# Nanobody variants against a Halobacillus thioredoxin family protein

The target is a thioredoxin family protein from Halobacillus, possibly a single domain of it.

Target sequence: MSEVILYVKDNCGLCEEVKDLLSLFEVQVVLVDIESDPALLEKYMLEIPVLKIGEEELDYRKIDYFELMKRLQ

Starting nanobody: AVQLQASGGGFVQPGGSLRLSCAASGFTDDNYVMGWFRQAPGKEREFVSYIDWNKGTTYYEDSVKGRFTISRDNSKNTVYLQMNSLRAEDTATYYCAARDMGVRLRYYYAYWGQGTQVTVSS

The predicted pose of the binder on its target:
């Protein structure tokens, strides 16, 4: 089972949609709250949700069902 | 439409102070984050400070910590950046930005204000 990292924040509507989308795939999702680490906040505050699959990062503009199918199947 | 208006830049000697303002309009709720960024000529834009509008949580880039303070005035929908103990390396165009966290569309947006120039020179 693949493991992916999702960078999120509380009260983030699109973050919840991406969590729901990921539940359609057989992956283990590690949620990382960007407000818990100042370095993550600096990097991701305008970009979340950000999905990391291996070394690749997808921002909210690119995360959809077809892009996930390409990478997680 | 969401609009951000940054103001308050100017010329100041080292050790001086300035207060920047970023007035926001067009947000439909208070679930957004705001930040200040700056860009000096020939350099990449860098993060300066952050505030979660709803929770009031703040953060600062290390080089400005202790000298800059971000704050909000909910009645005016305005964020301030109080800049004290200014140094030559703080010279830059300062931009405010905001992101609506409640939107669920794939093309939901970060918004940027026009820059305001801060020049610190002896």

The target site includes helical residues G13, L14, E17, E35, P38, L41, E42, M45 and L46, plus loop residues K9 to C12, I48, Y60 and I63. Numbering is sequential along each chain and follows no antibody scheme. All structures and outcomes come from comparing predicted complexes, and none is measured. Each design modifies the current lead, initially the starting nanobody.

## Design 1: R99Y

Binder R99, in CDR3, hydrogen-bonds to the backbone of target L46 and I48 and rests against L46 and Y60. Tyrosine here gives a predicted loss. The complex has no reliable pose, but a rigid ring may fit less easily than a flexible chain.

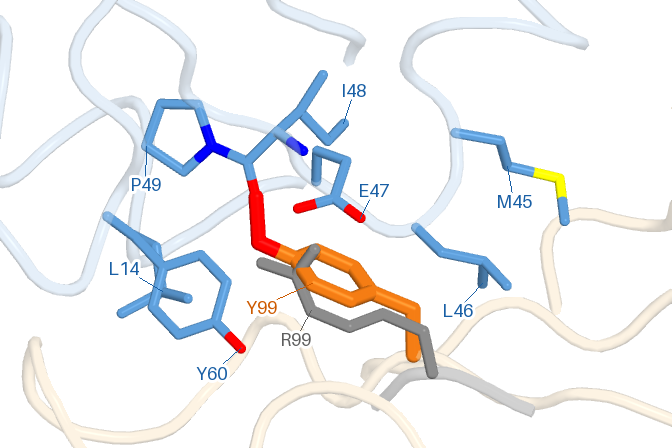
R99Y, with the old side chain gray, the new one orange, and target residues including L46, I48 and Y60 blue. Dashes in these pictures mark polar contacts in a single prediction; the text goes by what most predictions agree on, which may be fewer bonds.

## Design 2: V33Y

In CDR1, binder V33 touches target K9. The tyrosine variant is a far poorer predicted binder. Its placement is uncertain, and the ring may need more room than valine's spot offers.

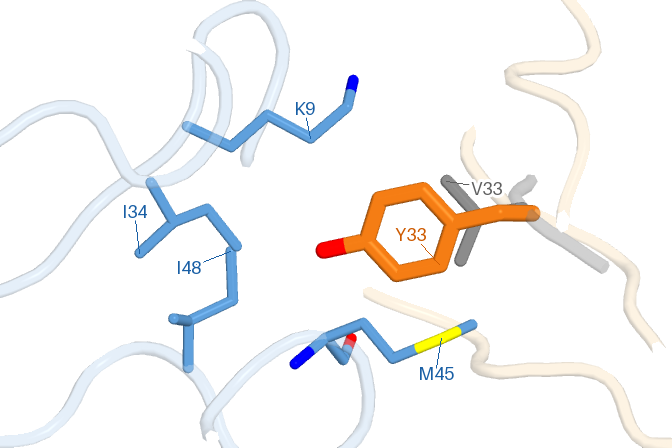
V33Y overlaid on the current lead's pose, near target K9, M45 and I48.

## Design 3: G102T

Binder G102, in CDR3, only grazes target N11 and G13. With threonine, the modelled interaction gets much weaker. No dependable contacts emerge; perhaps the loop needs glycine's small size or backbone freedom.

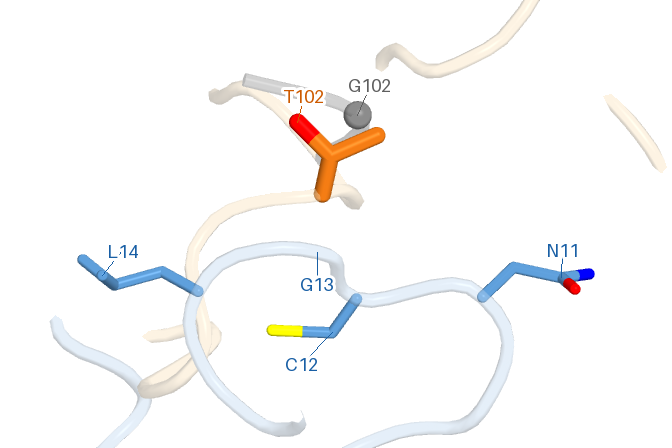
G102T overlaid on the current lead's pose, beside target N11 and G13.

## Design 4: D52G/R99S/V103A

Binder D52, in CDR2, forms a salt bridge with target K9. In CDR3, R99 bonds to the target backbone at L46 and I48, and V103 brushes target G13 and L14. The combination is computed to be strongly unfavorable. Losing the salt bridge could contribute, but the pose is unresolved and no edit is isolated.

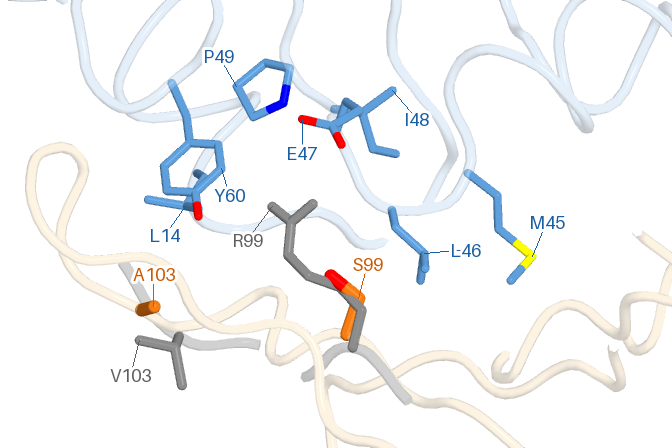
R99S and V103A, with target L14, L46, I48 and Y60.

## Design 5: V33W

Tryptophan replaces the binder valine that lies against target K9. A large predicted loss follows, with no trustworthy pose. As with tyrosine, crowding is a plausible cause.

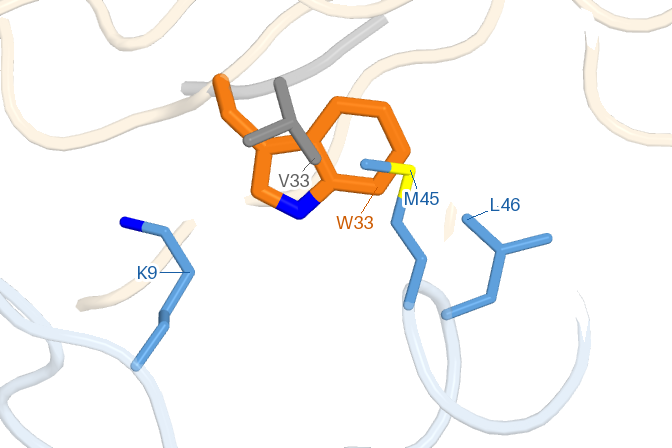
V33W near target K9, M45 and L46.

## Design 6: Y59R

Binder Y59, in CDR2, leans on target P38 and L41. The arginine variant is predicted to bind better and becomes the current lead.

R59 keeps the L41 contact and adds a hydrogen bond to the backbone of target E35. Arginine probably suits this helix because its stem can cover a leucine while its tip reaches a carbonyl. Nearby, binder V33 gains target M45, binder F47 trades M45 for P38 and L41, and binder F37 loses L46.

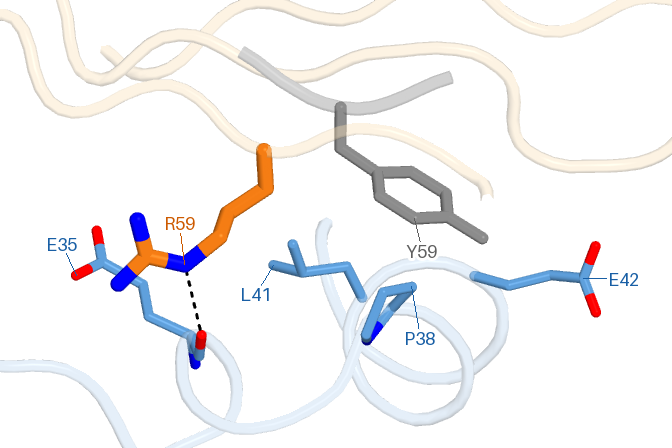
Y59R beside target E35, P38 and L41.

## Design 7: R99F

In the current lead, binder R99 touches target L46 and bonds to the I48 backbone. Phenylalanine makes a much poorer predicted binder. Its contacts are uncertain, but the result again suggests that a ring fits badly here.

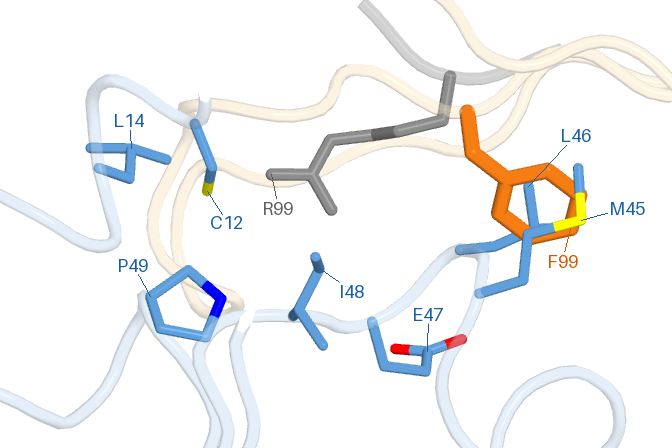
R99F overlaid on the current lead's pose, near target L46 and I48.

## Design 8: D52R

Binder D52 pairs with target K9 while sitting close to the target's acidic D10 and E35. Reversing its charge is computed to be highly unfavorable. The model settles on no clear arrangement; repulsion from K9 or added bulk may outweigh any attraction to the acids.

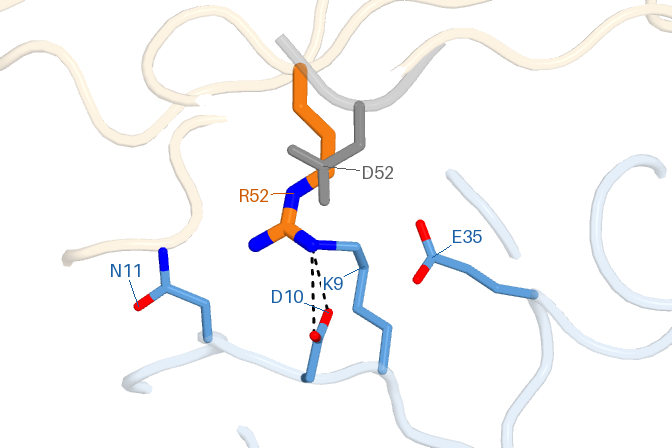
D52R among target K9, D10, N11 and E35.

## Design 9: R106Y

Binder R106, in CDR3, hydrogen-bonds to the backbone of target I63. With tyrosine, the design is predicted to bind far worse. It cannot be placed reliably, though losing a long, positive donor near an acidic target may matter.

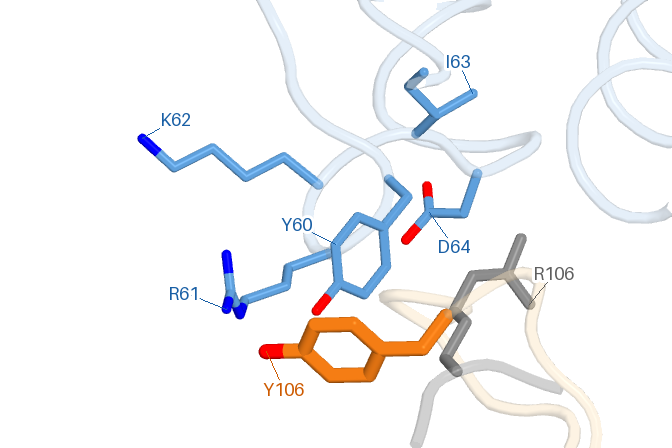
R106Y near target Y60, I63 and D64.

## Design 10: Y32I/R104S/Y109E

Binder Y32, in CDR1, has no consistent target contact. In CDR3, R104 touches target G13, and Y109 lies against target L14 and Y60. Together the edits give a predicted gain, and all three pass into the current lead.

Neither I32 nor E109 holds a contact, and S104 only skims target L14 and E17. These contacts do not explain the gain, and no single edit can be credited.

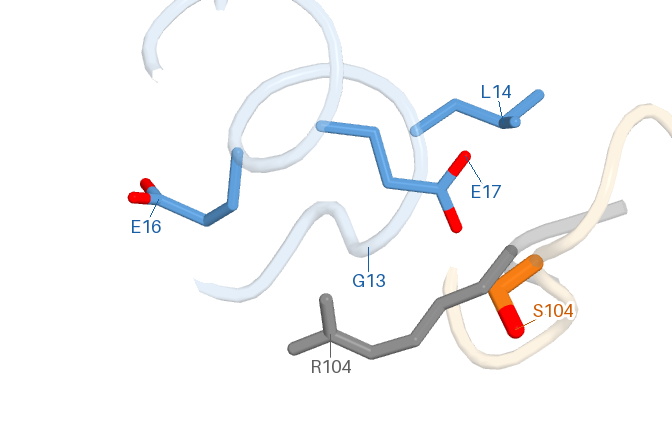
R104S beside target G13, L14 and E17.

## Design 11: A97N

Binder A97, at the base of CDR3, sits against target L46. The modelled interaction becomes far weaker with asparagine. The geometry is uncertain, but a larger, polar group probably suits this leucine poorly.

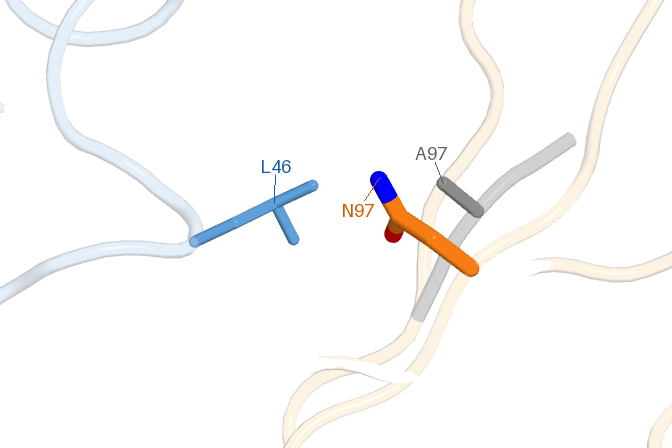
A97N next to target L46.

## Design 12: Y50W/V103S/Y108G

Binder Y50, in CDR2, hydrogen-bonds to target E35 and also touches L41 and M45. In CDR3, V103 grazes target L14, and the Y108 backbone bonds to target Y60. The result is a large predicted loss without a credible pose. Tryptophan lacks tyrosine's hydroxyl and glycine may loosen the loop, but the effects cannot be separated.

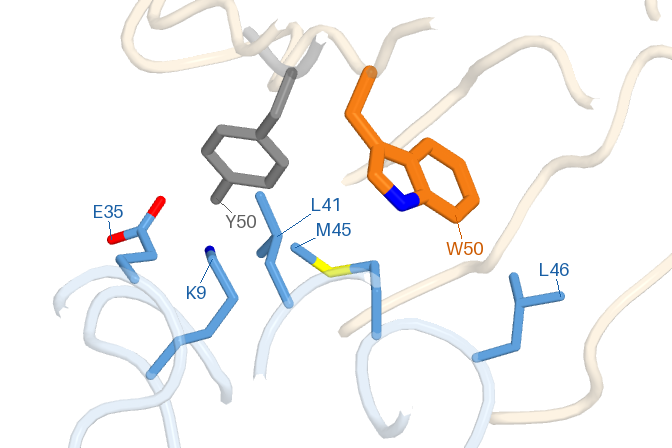
Y50W with target E35, L41 and M45.

## Design 13: S104R

Binder S104, in light contact with target L14 and E17, returns to arginine. This design is a better predicted binder and becomes the current lead, retaining Y32I, Y59R and Y109E.

R104 forms a salt bridge with target E17 and bonds to the G13 backbone. Binder R106 also pairs with E17 and touches L14, while binder R99 regains target Y60. Charge pairing likely helps, which suggests that the gain in design 10 owes more to Y32I, Y109E or both than to serine.

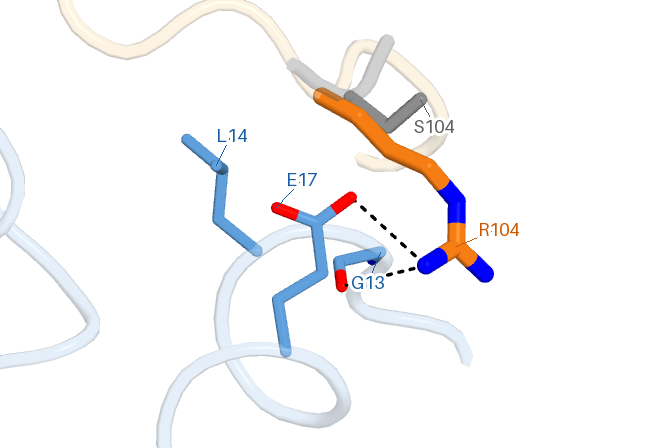
S104R beside target G13, L14 and E17.

## Design 14: N31Y/V33F/R106F

Binder N31, in CDR1, bonds to the backbone of target N11, and V33 touches target K9 and M45. Binder R106 engages target L14, E17 and I63. Introducing the three rings is computed to be very unfavorable.

Y31 touches N11 without the hydrogen bond, F33 reaches target I48 as well as K9 and M45, and F106 has no lasting contact. The extra packing apparently cannot offset the lost polar bonds, though each edit's share is unknown.

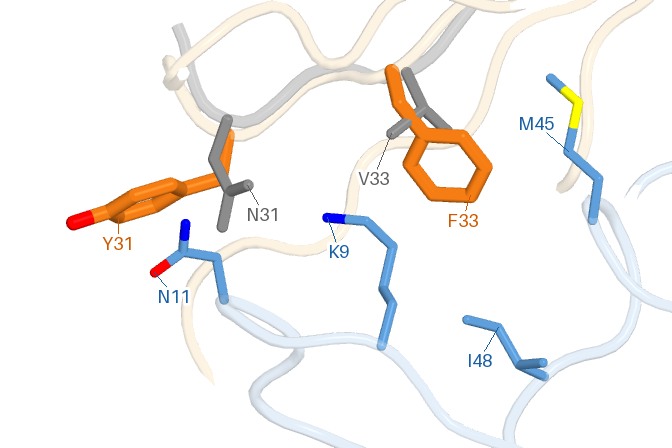
V33F and N31Y, with target K9, N11, M45 and I48.

## Design 15: K55Y/R106Q/A110M

Binder K55, in CDR2, forms salt bridges with target D10 and E35. In CDR3, R106 pairs with target E17 and contacts L14 and I63, while A110 meets target L46. The variant is predicted to bind much worse, and its pose is unclear. Removing two positive charges or crowding L46 could be responsible.

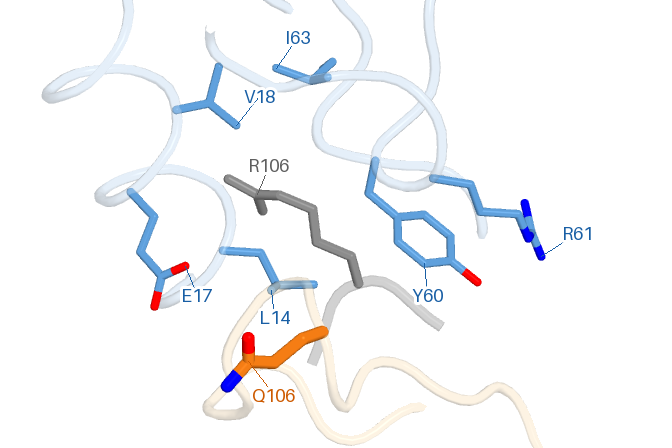
R106Q near target L14, E17 and I63.

## Design 16: R99G

Glycine removes the binder side chain that bonds to the backbone of target L46 and I48 and touches L46 and Y60. The modelled interaction gets stronger, and the edit is kept.

G99 makes only glancing contact with L46. Binder L105 now lies against target L14 and bonds through its backbone to E17, and binder N31 adds a bond to target N11. Meanwhile, binder R104 loses G13 and R106 loses L14. Glycine may give CDR3 room and freedom to resettle, which aromatic rings would not.

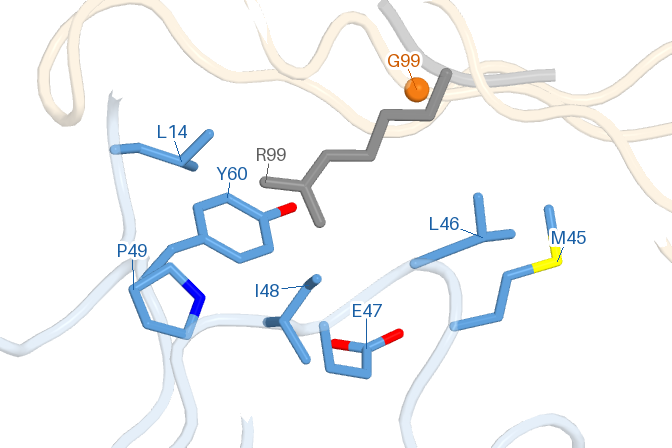
R99G with target L14, L46, I48 and Y60.

## The resulting nanobody

The best design is design 16, which carries Y32I/Y59R/R99G/Y109E. It is a far better predicted binder than the start, and its interface is modelled with confidence.

Final sequence: AVQLQASGGGFVQPGGSLRLSCAASGFTDDNIVMGWFRQAPGKEREFVSYIDWNKGTTRYEDSVKGRFTISRDNSKNTVYLQMNSLRAEDTATYYCAAGDMGVRLRYYEAYWGQGTQVTVSS

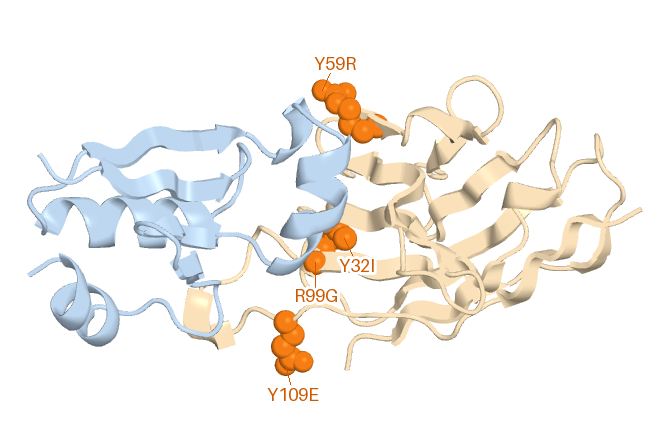
The whole final complex, with the target pale blue, the binder pale orange and side chains that differ from the start as orange spheres.

## What this target wants from a binder

The predictions favor nonpolar cover over target L41, M45 and L46, supplied by binder F37, F47, Y50, A97, A110 and W112. In CDR3, M101 covers target C12 and I48, while L105 and Y108 cover target L14 and Y60. Of these positions, only 97 is varied alone, and it prefers alanine to asparagine.

Around this core, they favor matched polar groups on the binder: N31 for target N11, acidic D52 for K9, basic K55 for D10, and Y50 and R59 for E35. Arginine is preferred to serine at 104 and to tyrosine at 106, although neither arginine is among the final model's main contacts. I32 and E109 are carried as a pair with no clear contact role.

The predictions also favor valine at binder position 33 and glycine at 99 and 102. They argue against aromatic rings at 33, 99 and 106, and against reversing the charge at 52.